The binder covered a run of neighboring strands and loops on a pentapeptide repeat-containing protein from Gordonia, a surface where small and nonpolar residues lay among arginines and acidic side chains. Structures and changes in binding were all predicted by computer, not measured experimentally.

Target sequence: MESDRRERSRPIRRPKIDRLNLTGLDDLTVDALQAHESIEFGRFQDAELVDRDLSGLTLTDCELSNLTIDSVELGGGRIFDSVLAGINAPRLSAARASIRNVRLRGSRVGAFDLFEGKVRSLVVEDSRLGLVNLRGSDVRDVVFRDCRIDELDLSEAAVARMSFENCTVRALEVHRSTLIDVDLRGADIETVRHLDGLRGAVVDSDQVVQFAAHFAAHLGLVVE

Starting sequence of the 88-residue minibinder: SIDDKVEFMYDFVDFLRELGASFDQKIKIINLAAKHIPAVMKFLRENGLGPVNGHFSDEANREALKFLASEYGGEIDVDLDEILSRII

This is the structural model for those sequences.
Amino acid sequence: MESDRRERSRPIRRPKIDRLNLTGLDDLTVDALQAHESIEFGRFQDAELVDRDLSGLTLTDCELSNLTIDSVELGGGRIFDSVLAGINAPRLSAARASIRNVRLRGSRVGAFDLFEGKVRSLVVEDSRLGLVNLRGSDVRDVVFRDCRIDELDLSEAAVARMSFENCTVRALEVHRSTLIDVDLRGADIETVRHLDGLRGAVVDSDQVVQFAAHFAAHLGLVVE
Amino acid sequence: SIDDKVEFMYDFVDFLRELGASFDQKIKIINLAAKHIPAVMKFLRENGLGPVNGHFSDEANREALKFLASEYGGEIDVDLDEILSRII
């Protein structure tokens, strides 16, 4: 039986998440982490990083678990094929960082600053994030699962294939964003700003009702 | 503690939302607070504005913003005196 639909729809493309299989890891101390150095196959656990400059650090095939990260600079850093779990950080200062094939889980981050970053294949799960700053970033293949996000800034970002599963987002900023295959249906979003940037995003009918006042204000309607 | 610092960031984000600052202003102020969070925590502790049951009061958040404006306001392109005028 052929479909009875009048309009053709392209199925939304889901995030493409690379496989991640960490084997052969060496137990290292956080003293091994240094700015502009590269570490492969390291396990760092149950430690504190305080008042550190780790700008330009590259981590590949690493596991970081149960870390406190406080007053640490990670600008221009690279994190590839790695797992970050149980991270407790008031701020992750990572402007212009590159992230590829990373899992971030069970974490509490006050401000995740990825200004002008590059993100490919990222899963964030079971985490609370105060602010996620992806302003000006190139973002592809991201899943948020079981997360609470207070502020998500996608301004001037190019985003391809992003989805949410059982998440809350209190404020979403999309000023001058380019969104391709961005599925909002798994996010309970309280506020969206600069609605023109939402063009192309997928929502469900309940979300349309939820956003009705936002749509009215954007169109200049007066609601009494 | 690190837990207190993270909880402050969550409470401060909520506090700034209620002030009606633009999203761009909020981002800059939040980043300033996060950058200087050890100093903010020291200031709050010394002034009896530490957390109660793991949360920072509106008074603590107001005083933190005043402290940031006084000590570090020159680091960001936000008229913090204007933002503060919305409180008082």

The binder's first helix ran from target Thr68 and Asp70 across Pro90 and Gly110 to Arg170. Its second helix ran back from target Glu173 past Leu131 to Arg91. Each design was compared with the parent sequence, meaning the best one up to that point.

The first design combined Tyr10→Phe and Ile27→Arg. Binder Tyr10 had hydrogen-bonded to the backbone of target Val109 and Arg128 and lain against Gly110 and Gly130, while Ile27 had touched target Leu131 and Asp153. The pair was expected to reduce affinity sharply. The binder could not be placed reliably on the target, so no contacts were available to explain the loss.

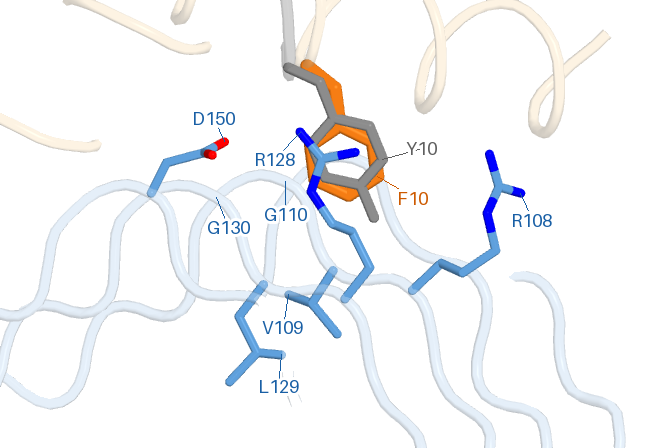
Tyr10→Phe near target Val109, Gly110 and Arg128, with the old side chain gray, the new one orange and target residues blue. Each close-up shows one of several predicted models, with close polar atoms joined by dashes; the text follows the consensus of the predictions, so the two can differ.

Tyr10→Phe was next paired with Val6→Ile, at a first-helix position that rested on target Asn88, Ala89, Pro90 and Arg108. Predicted affinity was essentially unchanged, and the parent sequence stayed. Ile6 kept the same partners, and Phe10 kept the ring contacts without the hydrogen bonds. The hydroxyl thus seemed dispensable, implicating Arg27 in the preceding loss.

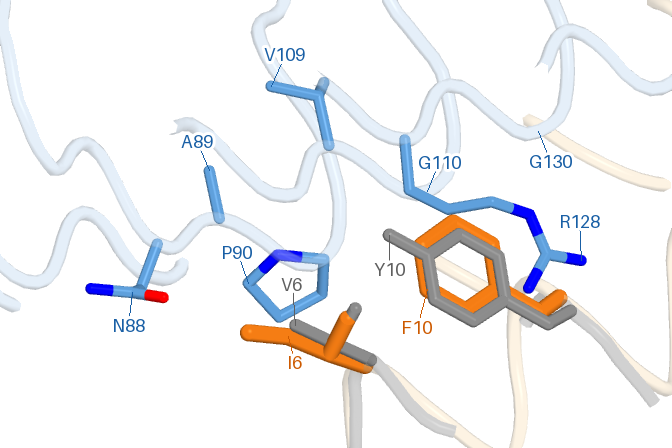
Tyr10→Phe and Val6→Ile with target Asn88, Pro90, Val109 and Arg128.

Lys35→Glu and Ile37→Leu altered the second helix, where Lys35 had grazed target Arg91 and Ile37 had leaned on target Pro90. This design was expected to be a stronger binder and became the parent sequence. Both new residues made similar contacts, while binder Asn31 gained a hydrogen bond to target Arg91 and binder Arg17 reached target Glu151. Reversing a positive charge near an arginine may have helped, although neither mutation was tested alone.

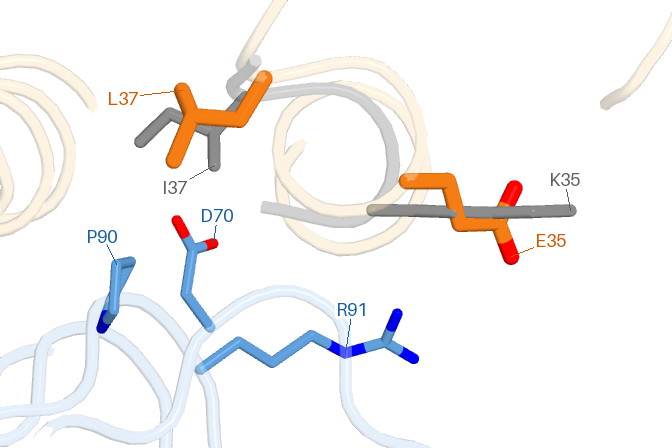
Ile37→Leu and Lys35→Glu beside target Asp70, Pro90 and Arg91.

Val13→Leu lengthened a first-helix side chain that touched target Leu131 and Glu151. The mutation was expected to enhance affinity and was carried forward. Leu13 kept both partners and added Gly130, though binder Arg17 lost its contact with Glu151. Because glycine has no side chain, it probably left space that the longer leucine could fill.

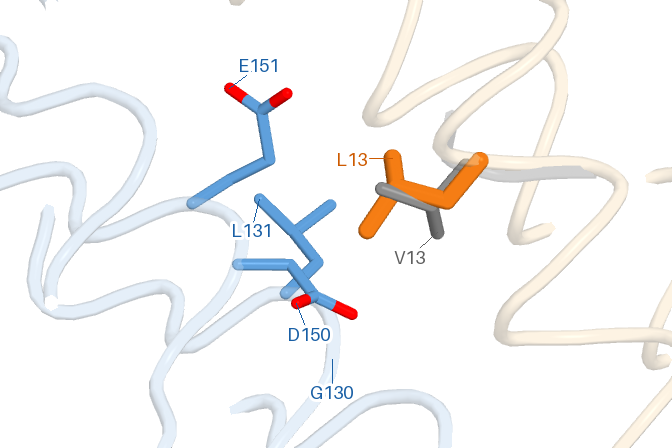
Val13→Leu with target Gly130, Leu131 and Glu151.

Asp3→Thr was combined with Val6→Asn. Binder Asp3 had formed a hydrogen bond with target Asn88 and a salt bridge with Arg108, beside the patch covered by Val6. A weaker binder was predicted. Thr3 made no lasting contact, Asn6 only brushed the patch, and binder Met9 lost target Gly110. A polar amide was probably a poor substitute for valine against alanine and proline, but either mutation could have contributed.

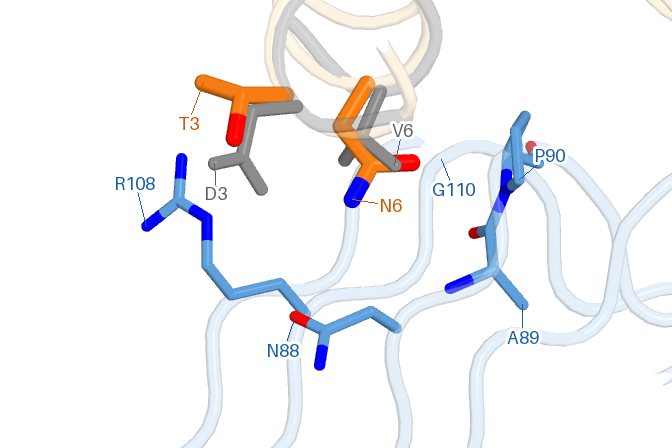
Val6→Asn and Asp3→Thr near target Asn88, Ala89, Pro90 and Arg108.

Val6→Trp, on its own, placed a large aromatic group on that same patch around target Pro90. Expected affinity fell steeply. Trp6 retained valine's partners and added target Val109, but binder Asp3 lost both its polar interactions and binder Ile2 lost target Asn88. The indole's bulk may have kept the start of the helix from seating closely.

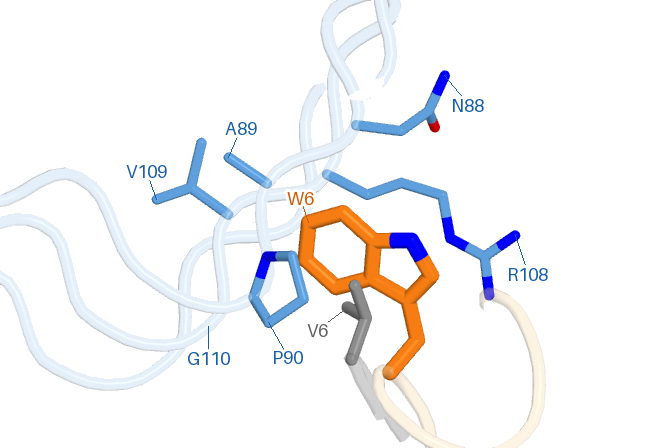
Val6→Trp among target Asn88, Pro90, Arg108 and Val109.

Asp3→Leu and Ala34→Gly removed, respectively, the carboxylate that engaged target Asn88 and Arg108 and a second-helix methyl group that touched target Arg91. Little change in affinity was expected, and neither was kept. Both new residues made only glancing contact, and binder Val6 lost target Asn88. The polar bonds of Asp3 therefore appeared to matter little, making Asn6 the likelier cause of the loss seen alongside Thr3.

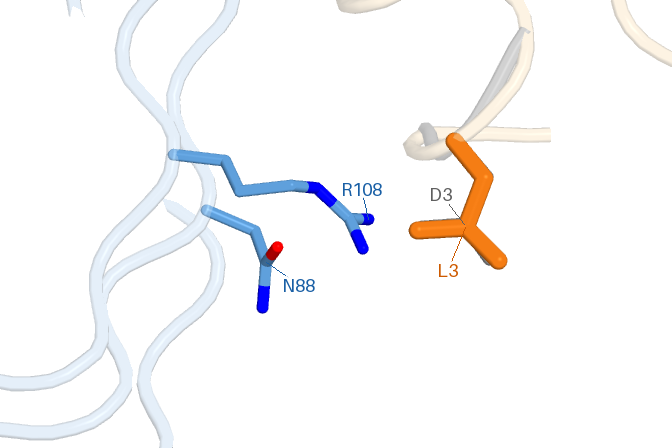
Asp3→Leu beside target Asn88 and Arg108.

Phe23→Met was introduced with Ile87→Arg. In the second helix, Phe23 had lain against target Glu151, Asp153, Ala171 and Glu173, whereas Ile87, in a binder loop, had no persistent partner on the target. The pair was expected to enhance affinity, and both entered the parent sequence. Met23 kept the three acidic neighbors but not Ala171, and Arg87 stayed off the interface. Flexible methionine may have fitted better than a rigid ring, although an indirect effect of Arg87 could not be excluded.

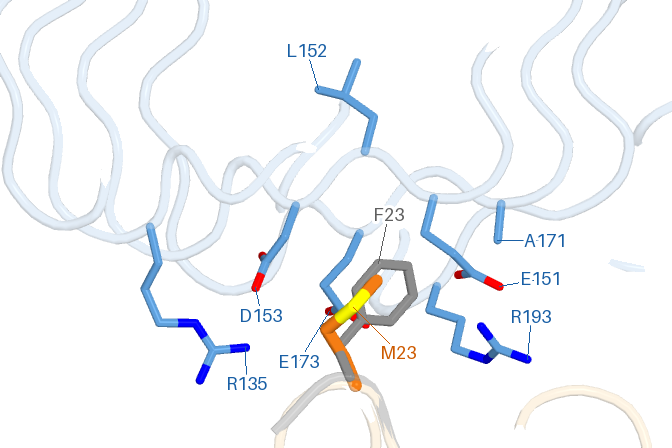
Phe23→Met with target Glu151, Asp153, Ala171 and Glu173.

Tyr10→Phe was then made alone, deleting the hydroxyl that bonded to the backbone of target Val109 and Arg128. Predicted affinity held steady, and tyrosine was retained. Phe10 lay against target Arg108 through Gly110 and Arg128 through Gly130, supporting the view that the ring supplied most of this position's value.

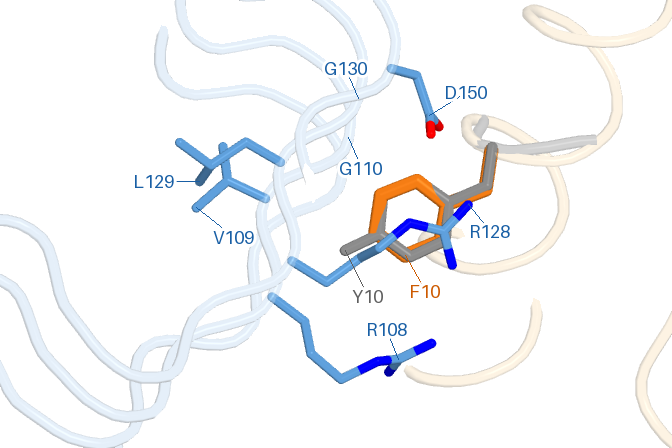
Tyr10→Phe near target Arg108, Gly110, Arg128 and Gly130.

Asn31→Glu replaced the second-helix amide that touched and hydrogen-bonded to target Arg91. The design was expected to bind about as well as the parent sequence and was not adopted. Glu31 formed no salt bridge with the arginine and instead sat near the like charge of target Asp113. The contacts did not explain why this cost so little.

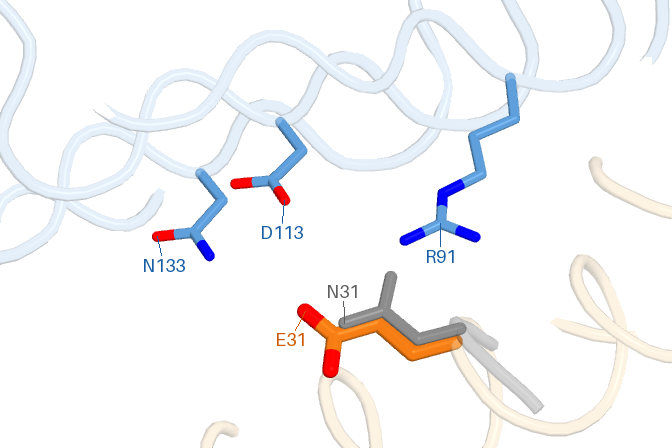
Asn31→Glu with target Arg91, Asp113 and Asn133.

Ile2→Tyr and Met23→His changed opposite ends of the interface. Ile2 had covered target Thr68, Asp70, Asn88 and Pro90, and Met23 the acidic cluster around target Asp153. Together they were expected to give a much weaker binder. Tyr2 exchanged Asn88 and Pro90 for target Glu48 and Val50, while His23 hydrogen-bonded to Asp153 but lost Glu151. Disturbed packing at either site could have outweighed the new bond.

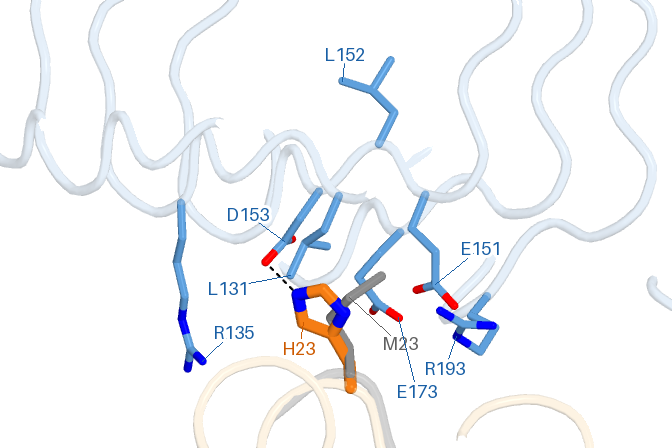
Met23→His near target Glu151, Asp153 and Glu173.

Another design joined Tyr10→Phe, at the ring over target Gly110 and Gly130, with Asp14→Glu, at a first-helix salt bridge to target Arg170. No appreciable shift in affinity was predicted, so the parent sequence stood. Phe10 again packed without hydrogen bonds, and Glu14 preserved the bridge, suggesting that the flexible arginine accommodated either length of acid.

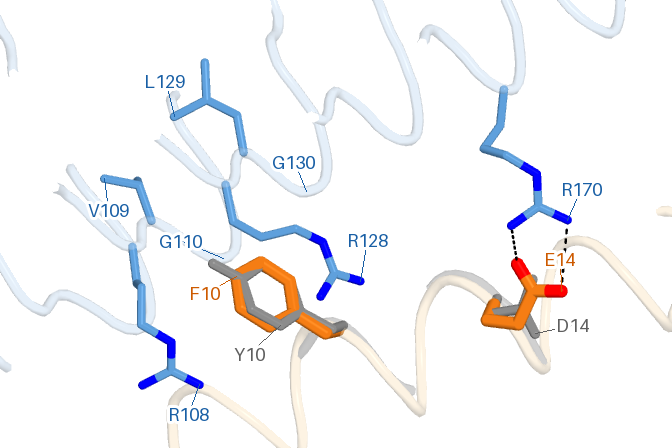
Tyr10→Phe and Asp14→Glu with target Gly110, Arg128, Gly130 and Arg170.

Asp3→Glu extended the acid that bonded to target Asn88 and Arg108 by one carbon. The mutation was expected to be neutral for affinity and was set aside. Glu3 merely skimmed Arg108, and binder Val6 lost target Asn88. Conserving the charge did not conserve the bonds, but once more they seemed unnecessary.

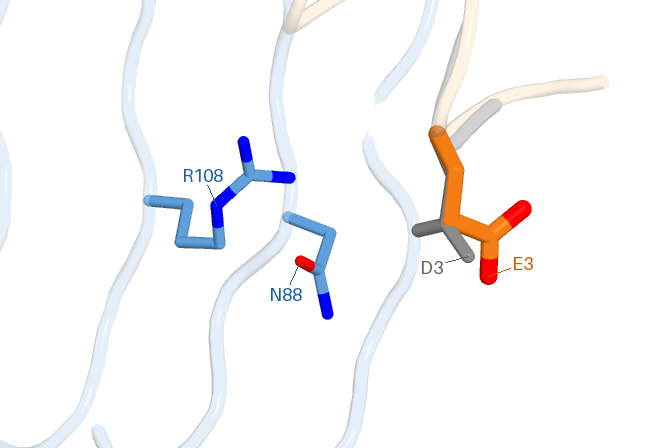
Asp3→Glu beside target Asn88 and Arg108.

Met23→Arg put a positive charge where methionine had rested on target Glu151, Asp153 and Glu173. It was expected to reduce affinity. Arg23 touched Asp153 and Glu173 and hydrogen-bonded to target Ser155, but it formed no salt bridge, left Glu151 and approached target Arg135. Binder Ile27 also lost target Leu131. Repulsion and poorer packing probably outweighed any attraction to the acids.

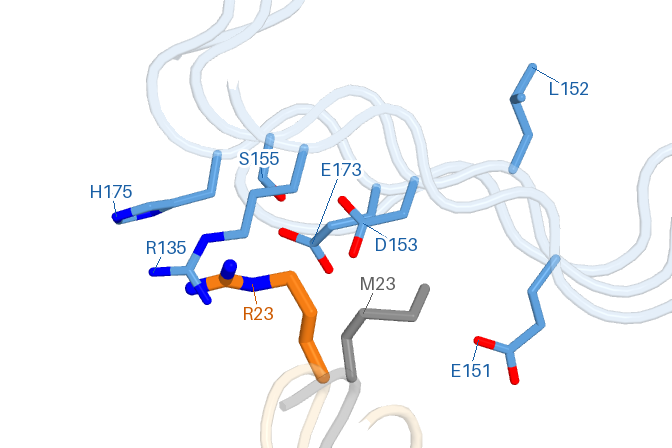
Met23→Arg among target Arg135, Asp153, Ser155 and Glu173.

Arg17→Ala and Glu35→Leu removed two charges. Arg17 had lain against the similarly charged target Arg170, and Glu35 by now formed a salt bridge with target Arg91. Expected affinity stayed level, and the parent sequence was kept. Ala17 scarcely reached target Glu151, Leu35 had no stable partner, and binder Asp14 settled against Arg170. Relieved repulsion may have offset the lost bridge, or both may have been minor.

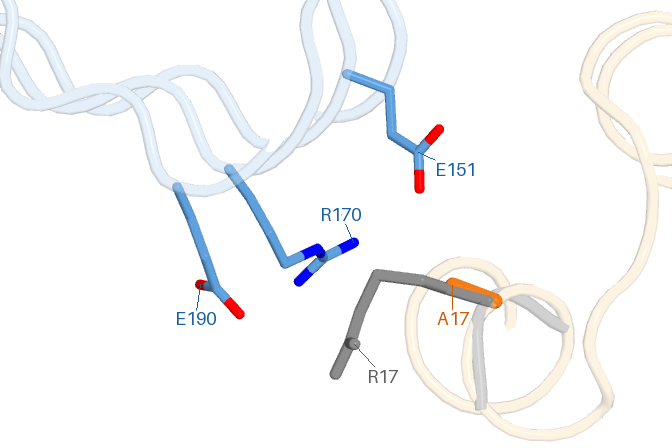
Arg17→Ala near target Glu151, Arg170 and Glu190.

Tyr10→Gln was paired with Ala34→Tyr, replacing the ring over the target's glycines and the methyl group against target Arg91. A large drop in affinity was predicted. Gln10 kept the backbone hydrogen bonds and added a bond to target Arg128, yet no longer packed against Val109, Gly110 or Gly130. Tyr34 bonded to target Asp70 and the Ser71 backbone and touched Pro90, which binder Leu37 lost. The missing ring, crowding by Tyr34, or both could have been responsible.

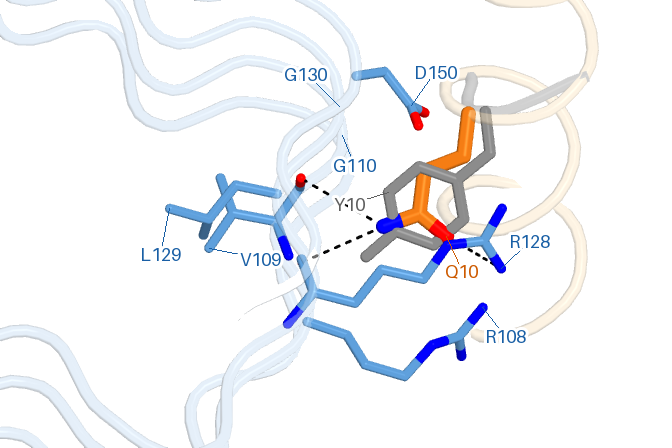
Tyr10→Gln with target Val109, Gly110, Arg128 and Gly130.

Asp14→Gln and Glu35→Tyr neutralized the acids paired with target Arg170 and Arg91, respectively. The design was expected to match the parent sequence in affinity and did not replace it. Gln14 hydrogen-bonded to Arg170, while Tyr35 found no consistent contact. Neither salt bridge appeared essential, so any earlier benefit at position 35 may have come from removing lysine.

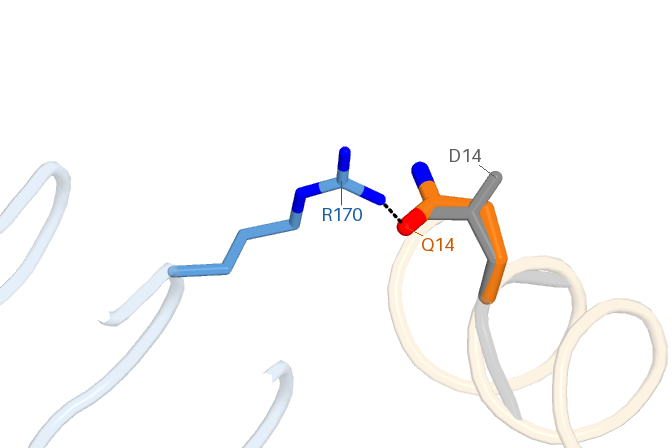
Asp14→Gln beside target Arg170.

Tyr10→Trp and Asn31→Trp enlarged both the ring spanning target Gly110 and Gly130 and the residue bonded to target Arg91. The result was expected to be a weaker binder. Trp10 touched target Arg108 and Arg128 and bonded to the Val109 backbone but left both glycines, and binder Glu7 lost its salt bridge to Arg108. Trp31 spread over target Arg91, Ala111 and Asp113. Since Gln10 had also left the glycines, poor fit at position 10 was a plausible cause, though not an isolated one.

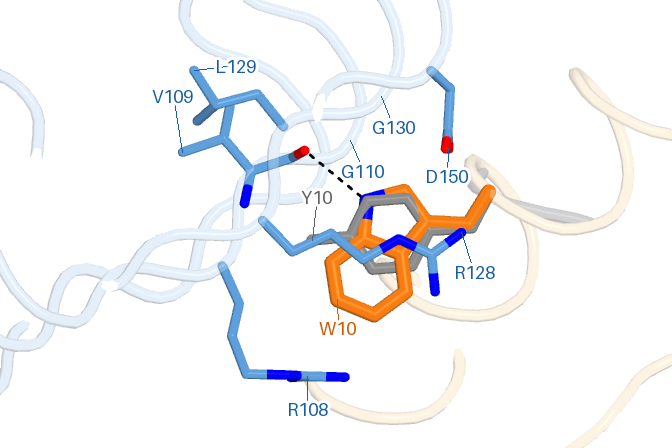
Tyr10→Trp near target Arg108, Val109, Gly110 and Arg128.

The best design overall carried Val13→Leu, Phe23→Met, Lys35→Glu, Ile37→Leu and Ile87→Arg, and was expected to be a much stronger binder than the starting sequence.

Its sequence was: SIDDKVEFMYDFLDFLRELGASMDQKIKIINLAAEHLPAVMKFLRENGLGPVNGHFSDEANREALKFLASEYGGEIDVDLDEILSRRI

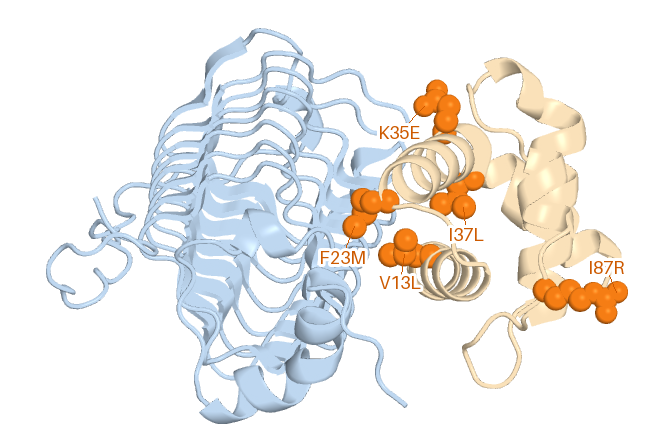
The whole final complex, with the target pale blue, the binder pale orange and side chains that differ from the start as orange spheres.

For this target, the predictions favored closely sized, largely nonpolar side chains. On the binder's first helix, these were valine or isoleucine at position 6 against target Ala89 and Pro90, tyrosine or phenylalanine at 10 over Gly110 and Gly130, and leucine at 13 against Gly130 and Leu131. On the second helix, they favored methionine at 23 against the acidic cluster. Isoleucine at 2 and 27, leucine at 37 and the absence of lysine at 35 were also preferred, though only on evidence from paired mutations.

Polar contacts at binder positions 3, 14, 17, 31 and 35 could be altered with little predicted cost. The clearest choices to avoid were tryptophan at 6 and arginine at 23, followed by those implicated in pairs: asparagine at 6, arginine at 27, glutamine or tryptophan at 10, histidine at 23, tyrosine at 2 or 34, and possibly tryptophan at 31. Preserving the packing was generally favored over adding hydrogen bonds at its expense.